# Glyoxylase-like metal-dependent hydrolase (beta-lactamase superfamily II): nanobody interface notes

Target, from *Corynebacterium*, possibly one domain of the full protein: MKIEGFTAGPFQANTYVVINGDRALVIDPGMSAYGPTMEIVEREGVTLEAVVLTHGHIDHVRDAAEFELPTYIHPDDEVMFDFSSKPMQEFAQIFAPAIPMMGLDTFKKPGDLRHVNDGETLEVAGLSFTVIHAPGHSPGCVIFKSNSELVAFTGDVIFAGSVGRTDVPLCSPEAMQRSLAGPVWDLADELTLLSGHGPATTMERERATNPYLREAKQASAH

Starting nanobody, the first incumbent: QVQLVESGGGLVQAGGSLRLSCAASGSDLSLYNVGWYRQAPGKQRELVAVIYIDGLIIYADSVEGRSTISSDNAKNTVYLQLSSLKPEDTAVYYCNARGVRQNRITVNSRYWGQGTQVTVSS

Predicted complex (target, then binder):
């Protein structure tokens, strides 16, 4: 397994191209991610087989439909493809200065959208992942934990030294606290965490030093 | 590519001490986060201690106050000093080196040694 990450768009979201021999998938192709993704695919001489989404925010999904591939997301975030929906209209009001950079005139739901749910195994491009539902930043936030390598794609659940914000539409600070104190806390020490923003980290480092993760765990320990 | 060789294990009485060494070749260990993990028969592998490139050191609760991790860059070696050893510390101890790159992560940048056995008799 070879992983190539890059930042894209005005929110500096991380996109990951995951390569397995001559097969590949892309994780969170957000704003302006299509071009750099296809440059990697072409340079490596691989076939891109799937789009895999950690959550439904525009900076992680904006280019997903451009690939015309099977696309995987948790069903609770599917509504985020519909910018006419009430939650996404509220989102647009909050982030109004960034709307011109989102490319909404060409943004569309992927034609082959598939669901992943907590505890399921996702098999794509000859790679196997366990799906871990960790809502809070969005209702459909998931972590994709590799079943063959010591790596997990954590989206916007947990970052190096921080966690995903819970003050935007559809978020839940209460769900985030439960996710951080439960399934996130229980991730194996040796996992490398590849998040939706910022640098790579490890589970043992974040368990020992992340103030938001530690606060969530302490709050659950009556 | 880096190759790791652990040494310093053996049989020791409870209350004793051992110093484990993780010697590297093929690359400079100062470019890696280096950790010690252990696995007893039938149990999951667990963290013992890790030293990060930025100098952060983390110890597992099970060895808190009884272990010290350190590095010697001139010898390309990371050490784990274990003291006040207990029968529960009996395990194979593994060294691990993990490279970190912001724009590219290759799974092959994660390296394990073959392990060294520590046996603590009562």
């Amino acid at each position: 397994m070879k992983i190539e990450g890059f930042t894209a768009g005005p929110f500096q979201a991380n996109t990951y191209v995951v390569i397995n021999g001559d097969r590949a998938l892309v994780i969170d192709p957000g704003m302006s991610a299509y071009g750099p993704t296809m440059e990697i695919v072409e340079r490596e001489g691989v076939t891109l087989e799937a789009v895999v989404l950690t959550h439904g925010h525009i900076d992680h999904v904006r280019d997903a439909a451009e690939f015309e591939l099977p696309t995987y997301i948790h069903p609770d975030d599917e509504v985020m493809f519909d910018f006419s929906s009430k939650p996404m209209q509220e989102f647009a009001q909050i982030f109004a200065p960034a709307i011109p950079m989102m490319g909404l005139d060409t943004f569309k739901k992927p034609g082959d959208l598939r669901h992943v749910n907590d505890g399921e195994t996702l098999e794509v491009a000859g790679l196997s992942f366990t799906v871990i539902h960790a809502p809070g930043h969005s209702p459909g936030c998931v972590i994709f934990k590799s079943n063959s390598e010591l790596v997990a794609f954590t989206g916007d659940v947990i970052f190096a030294g921080s966690v995903g914000r819970t003050d935007v539409p559809l978020c839940s600070p209460e769900a985030m606290q439960r996710s951080l104190a439960g399934p996130v806390w229980d991730l194996a020490d040796e996992l490398t965490l590849l998040s939706g923003h910022g640098p790579a980290t490890t589970m043992e480092r974040e368990r020992a030093t992340n103030p938001y993760l530690r606060e969530a765990k302490q709050a659950s320990a009556h | 590519q880096v190759q790791l060789v652990e040494s310093g294990g053996g049989l020791v009485q409870a209350g004793g001490s051992l110093r484990l060494s993780c010697a590297a070749s093929g690359s400079d260990l100062s470019l890696y986060n280096v950790g010690w993990y252990r696995q007893a028969p039938g149990k999951q592998r667990e963290l013992v201690a890790v030293i990060y490139i930025d100098g952060l050191i983390i110890y597992a609760d099970s060895v808190e106050g009884r272990s010290t991790i350190s590095s010697d860059n001139a010898k390309n070696t990371v050490y784990l000093q274990l003291s006040s050893l207990k029968p529960e510390d009996t395990a194979v101890y593994y060294c691990n080196a993990r490279g970190v790159r912001q724009n590219r992560i290759t799974v092959n940048s994660r390296y394990w040694g073959q392990g060294t056995q520590v046996t603590v008799s009562s």

Structures and effects alike are computed by a structure prediction model, and no experiment stands behind any of them.

## CDR3 and the E204 corner

The first design is G99I/N108V, two changes in CDR3. In the starting binder, neither G99 nor N108 has a lasting contact with the target. Here's the predicted takeaway for G99I/N108V: binding improves, and the pair becomes the incumbent. V108 now packs on the target's L194, while I99 still touches nothing there. Nearby, the binder's Q102 side chain gains an H-bond to the backbone of the target's A200, I105 packs on E4, and W112 packs on E190. A hydrophobic side chain probably suits L194 better than polar N108 did, but the share owed to G99I is unknown.

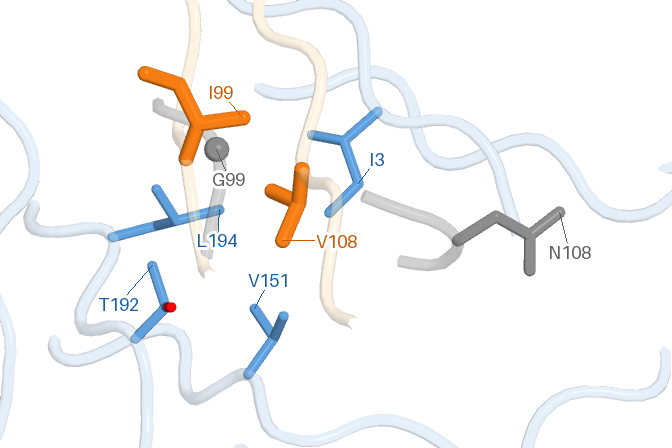
G99I/N108V near the target's I3, V151, T192 and L194, with the old binder laid onto the new pose: old side chains gray, new ones orange, target residues blue. Dashes in these pictures mark polar contacts in a single prediction; a bond that most other predictions lack is treated as absent in the text.

The next design is I58L/R98K, one change in CDR2 and one in CDR3. I58 packs on the target's R205 and A208. R98 forms a salt bridge with E204 and an H-bond to the backbone of E190. The I58L/R98K change is predicted to hurt binding, so the incumbent stays. L58 keeps its packing and adds E204, but K98 only hovers near E190, T192, T202 and E204, and W112 loses its packing on E190. K98 keeps the positive charge without a firm partner for it, which is a likely cost, though I58L is not ruled out.

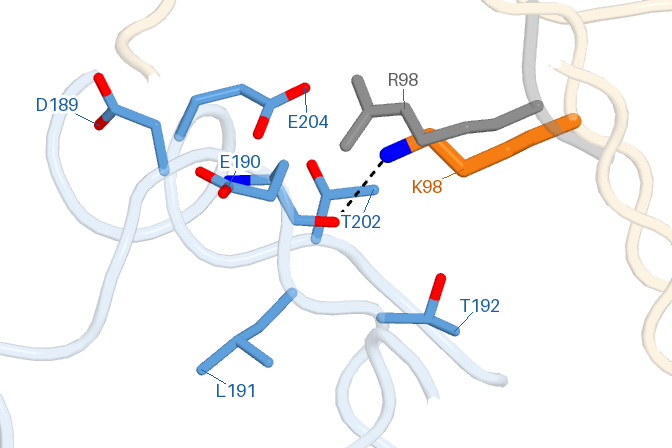
R98K beside the target's D189, E190, L191, T192, T202 and E204.

## The strand edge at I3, E4 and G5

I53L/I105T changes one residue in CDR2 and one in CDR3. I53 has no lasting target contact, and I105 packs on the target's E4. Predicted log: I53L/I105T vs the incumbent -> better. Both changes are carried forward. L53 still touches nothing on the target, T105 sits only loosely near E4 and G5, and W112 again loses E190. The contacts alone don't explain the gain. One possibility is that a small polar residue sits more easily beside charged E4 than a greasy one.

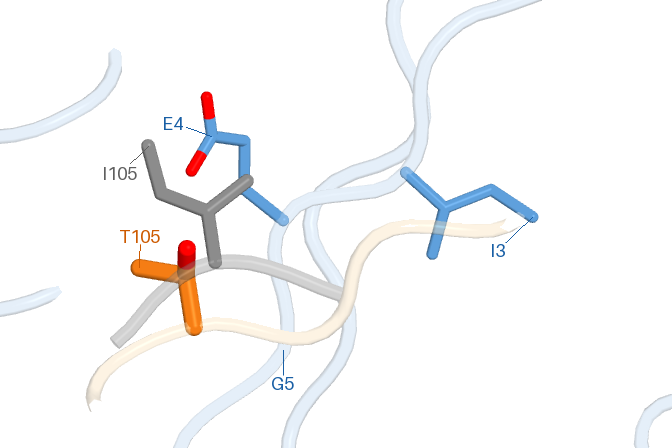
I105T beside the target's I3, E4 and G5.

Y52D/T105R follows. In CDR2, Y52 H-bonds to the target's T202 and E204 and packs on R205. In CDR3, T105 lies loosely near E4 and G5. Once Y52D/T105R is made, the binder is predicted to grip the target far more loosely than the incumbent does, so neither change is kept. D52 gains a salt bridge with R205 but gives up the tyrosine's H-bonds. R105 pairs with E4, yet it also lies close to two like charges on the target, K2 and R43. The binder's R110 loses its H-bonds to T192 and to the backbones of L150 and E190, and picks up a salt bridge with E149. Repulsion around R105 is a plausible part of the loss, but the two changes can't be separated.

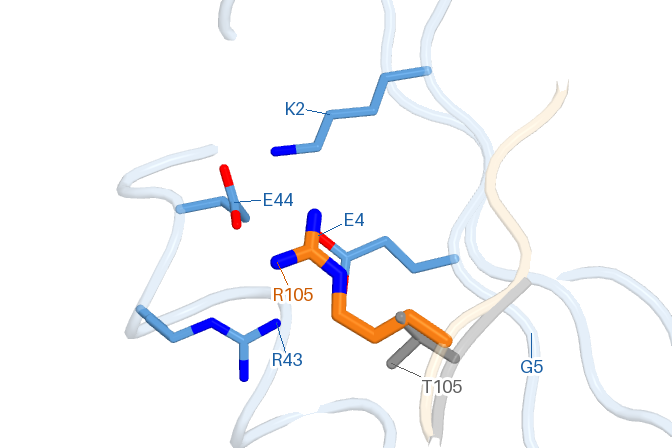
T105R beside the target's K2, E4, G5, R43 and E44.

V50K/V108W pairs a CDR2 change with a CDR3 one. V50 is loosely near the target's E204, and V108 is loosely near I3, V151 and L194. Here's the predicted takeaway for V50K/V108W: binding deteriorates badly, and the incumbent stands. The new side chains do make contacts of their own. K50 forms a salt bridge with E204, and W108 packs on I3, E149, V151 and T192. Meanwhile R98 loses its salt bridge with E204, and R110 loses its H-bonds to the backbones of L150 and E190. The size of W108 may be what disturbs its neighbors, though V50K could share the blame.

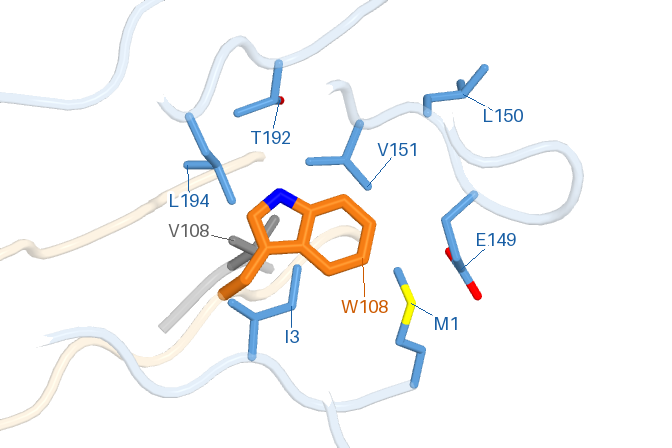
V108W beside the target's M1, I3, E149, L150, V151, T192 and L194.

## CDR2 on R205, CDR3 near L150 and E190

L56Y/R110T touches both loops. L56 packs on the target's R205. R110 packs on L150 and H-bonds to T192 and to the backbones of L150 and E190. The L56Y/R110T change is predicted to be neutral for binding, and the incumbent stays. Y56 packs on R205 and adds T209, while T110 is only loosely near L150. V108 now packs on T192 and L194, and I58 on E204. The added packing may offset the H-bonds lost with R110.

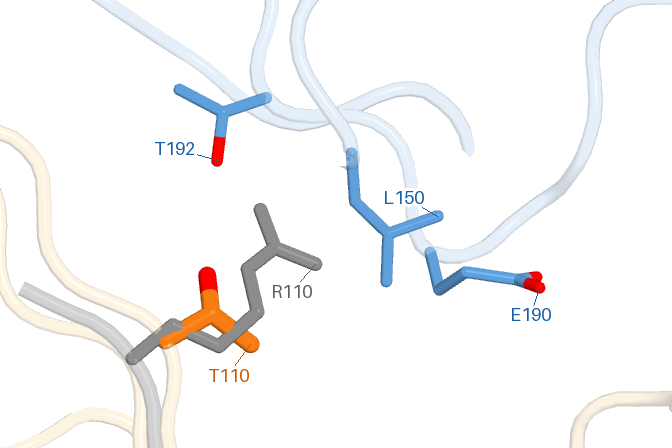
R110T beside the target's L150, E190 and T192.

L56F/R98S/V100T/Q102G makes four changes. L56 packs on the target's R205. R98 has its salt bridge with E204, its H-bond to the backbone of E190 and packing on T202. V100 packs on A200. Q102 packs on P199 and A200 and H-bonds to the backbone of A200. Predicted log: L56F/R98S/V100T/Q102G vs the incumbent -> far worse. Nothing is carried forward. F56 packs on R205 and T209, and T100 keeps A200, but S98 and G102 reach nothing on the target. Losing two contacting side chains at once is a likely cause, and four simultaneous changes allow no finer answer.

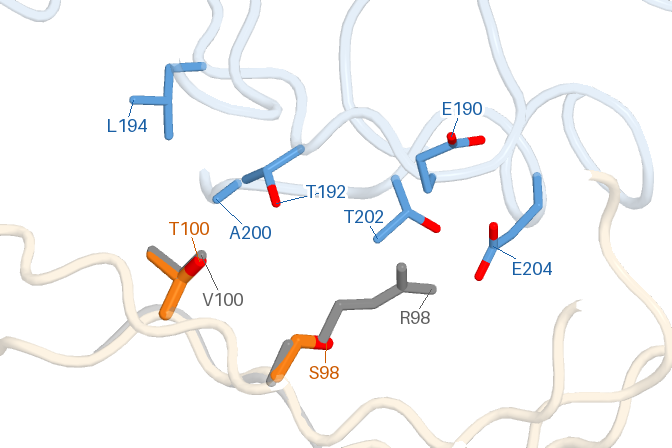
R98S and V100T beside the target's E190, T192, L194, A200, T202 and E204.

V108Y/R110L replaces two CDR3 residues. V108 is loosely near the target's I3, V151 and L194, and R110 has the L150, E190 and T192 contacts described above. Once V108Y/R110L is made, the binder is predicted to grip the target more loosely than the incumbent does, and the incumbent remains. Y108 packs on T192 and H-bonds to the backbone of L150. L110 keeps only the packing on L150. The extra bulk at 108 is one suspect, but R110L may matter as well.

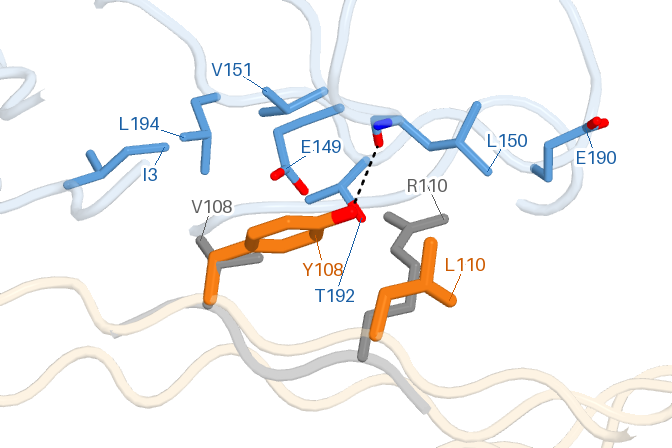
V108Y and R110L beside the target's I3, E149, L150, V151, E190, T192 and L194.

## The strand edge and Y16

T106F/V107I sits in the middle of CDR3. T106 shares a backbone-to-backbone H-bond with the target's G5, and V107 is loosely near I3. Here's the predicted takeaway for T106F/V107I: binding holds steady, and the incumbent is unchanged. F106 keeps the backbone bond and packs on G5, N14 and Y16, while I107 stays where V107 was. Why the extra packing brings no gain is not clear from the contacts.

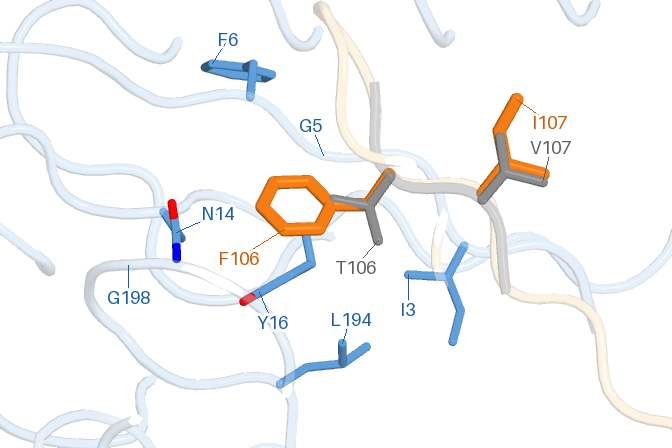
T106F and V107I beside the target's I3, G5, F6, N14, Y16, L194 and G198.

T105F/V108W puts two aromatics into CDR3. T105 is loosely near the target's E4 and G5, and V108 near I3, V151 and L194. The T105F/V108W change is predicted to hurt binding, so neither is kept. F105 packs on E4 and I40, and W108 on I3, E149 and V151. R110 gains a salt bridge with E149 but loses its H-bonds to T192 and to the backbone of E190. As with V50K/V108W, more packing comes with a weaker prediction, and bulk is again the likely reason.

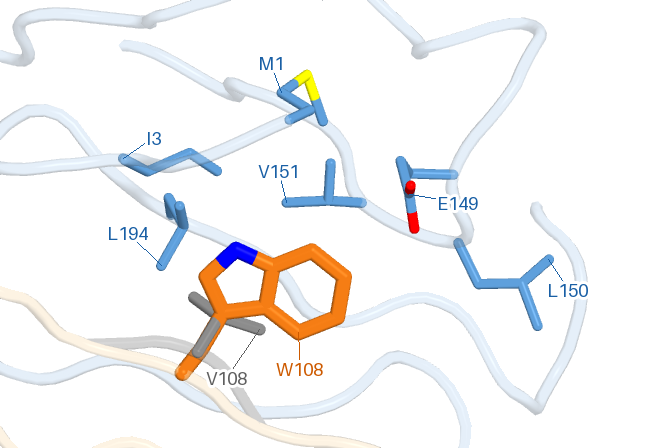
V108W beside the target's M1, I3, E149, L150, V151 and L194.

## The A200 loop and E204

R98S/V100L returns to the start of CDR3. R98 holds E204, E190 and T202 as before, and V100 packs on the target's A200. Predicted log: R98S/V100L vs the incumbent -> equivalent. The incumbent stays. S98 touches nothing on the target, L100 is loosely near A200, and R110 loses its H-bond to the backbone of L150. Removing R98's charge along with its salt bridge perhaps leaves nothing unpaired, unlike K98.

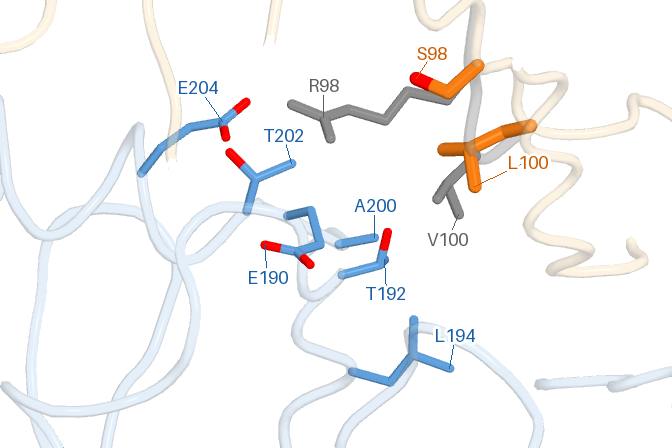
R98S and V100L beside the target's E190, T192, L194, A200, T202 and E204.

R98Y/V100I alters the same two positions, with the same old contacts. Once R98Y/V100I is made, the binder is predicted to grip the target about as tightly as the incumbent does, and the incumbent is kept. Y98 packs on T202 and H-bonds to E204, and I100 packs on T192 instead of A200. R110 loses its H-bonds to T192 and to the backbone of L150, but packs on E190. An uncharged aromatic that can still H-bond probably makes up for part of what R98 did.

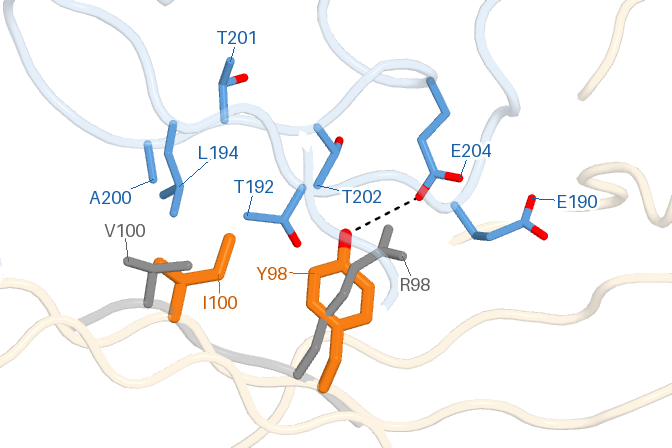
R98Y and V100I beside the target's E190, T192, L194, A200, T201, T202 and E204.

## The CDR3 core and its neighbors

T106I/R110G changes two CDR3 residues. T106 has its backbone-to-backbone H-bond with the target's G5, and R110 its contacts with L150, E190 and T192. Here's the predicted takeaway for T106I/R110G: binding improves, and both changes join the incumbent. I106 packs on I3, G5, Y16 and L194, and its backbone now bonds to that of I3. G110 touches nothing on the target. Hydrophobic I106 plausibly suits I3 and L194, and R110's H-bonds look dispensable in this setting.

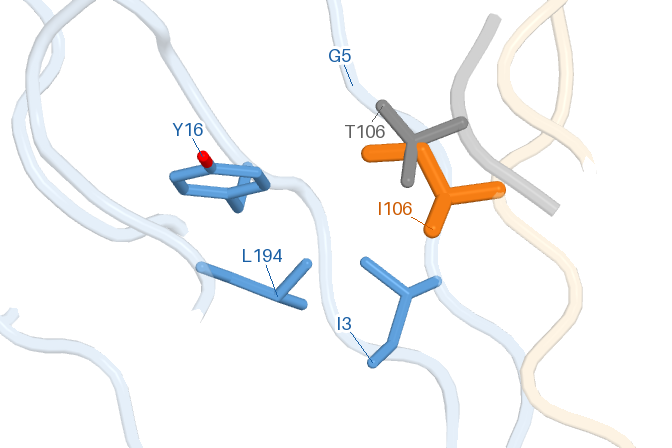
T106I beside the target's I3, G5, Y16 and L194.

Y52H/D54I/I106T/V108E spans both loops. Y52 H-bonds to the target's T202 and E204, and D54 forms a salt bridge with R205. I106 has the contacts just described, and V108 packs on V151 and T192. The Y52H/D54I/I106T/V108E change is predicted to hurt binding severely, and the incumbent stays. The model can't place this binder reliably, so no new contacts can be read. Putting a charge at 108, among hydrophobic residues, is one likely problem of several.

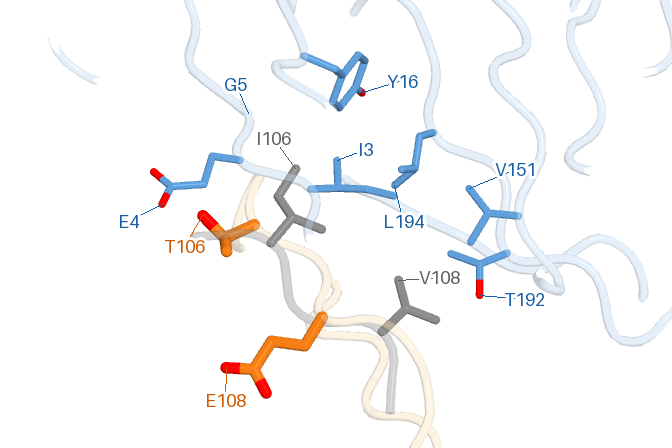
I106T and V108E beside the target's I3, E4, G5, Y16, V151, T192 and L194.

R98F/V100L/N103G/G110R makes four changes in CDR3. R98 has its salt bridge with the target's E204 and contacts E190. V100 packs on T192 and A200, N103 is loosely near G5, and G110 touches nothing. Predicted log: R98F/V100L/N103G/G110R vs the incumbent -> better. All four are carried forward. F98 packs on T202, and L100 on T192, A200, T201 and T202. R110 is back, packing on E190 and H-bonding to its backbone, while G103 has no target contact. Q102 loses P199 and A200. The wider hydrophobic contact of L100 is a plausible contributor, but no single change can be credited.

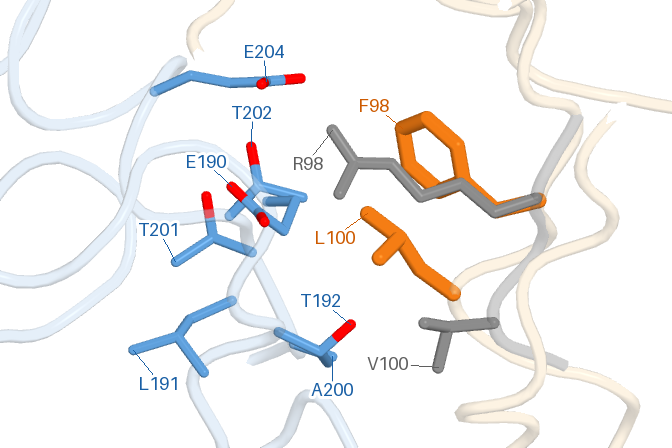
R98F and V100L beside the target's E190, L191, T192, A200, T201, T202 and E204.

## The resulting interface

That last incumbent is the best design overall, and it is predicted to be far better than the start. It carries I53L, R98F, G99I, V100L, N103G, I105T, T106I and N108V.

Final nanobody: QVQLVESGGGLVQAGGSLRLSCAASGSDLSLYNVGWYRQAPGKQRELVAVIYLDGLIIYADSVEGRSTISSDNAKNTVYLQLSSLKPEDTAVYYCNAFILRQGRTIVVSRYWGQGTQVTVSS

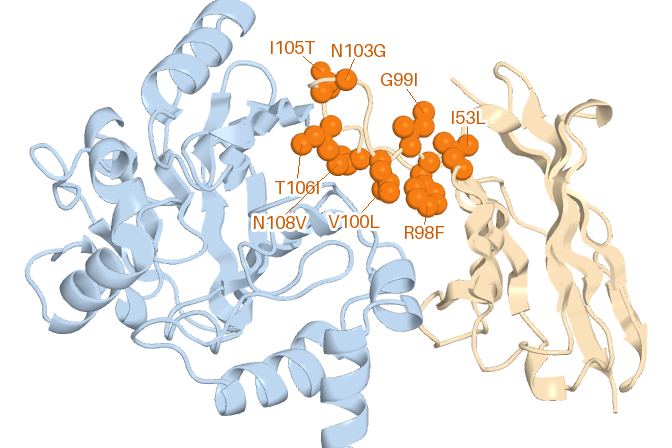
The whole final complex, with the target pale blue, the binder pale orange and the side chains that differ from the start shown as orange spheres.

## What this target wants from a binder

In CDR2, the predictions favor Y52, which H-bonds to the target's T202 and E204, and D54, which pairs with R205. Designs replacing them fare far worse, always alongside other changes. Position 56 accepts L or Y over R205, and I58 packs on R205 and A208. In the framework, R45 pairs with E190, while Y37 and L47 meet E204. These three were never varied, so their importance is untested.

In CDR3, the predictions favor a hydrophobic residue at 100, facing T192 and the A200 loop, and I at 106, facing I3, Y16 and L194. Position 98 accepts F, Y or S in suitable company, but K appears only in a losing design. Position 105 does best with small, polar T. Position 108 favors compact V, since W, Y and E all appear in losing designs. R110 is useful but seemingly optional, as T and G there are also tolerated.

The things to avoid are bulk or charge at 108, a positive charge at 105 near the target's K2 and R43, and a lysine at 98. Most of these lessons come from combined changes, so they are leanings rather than rules.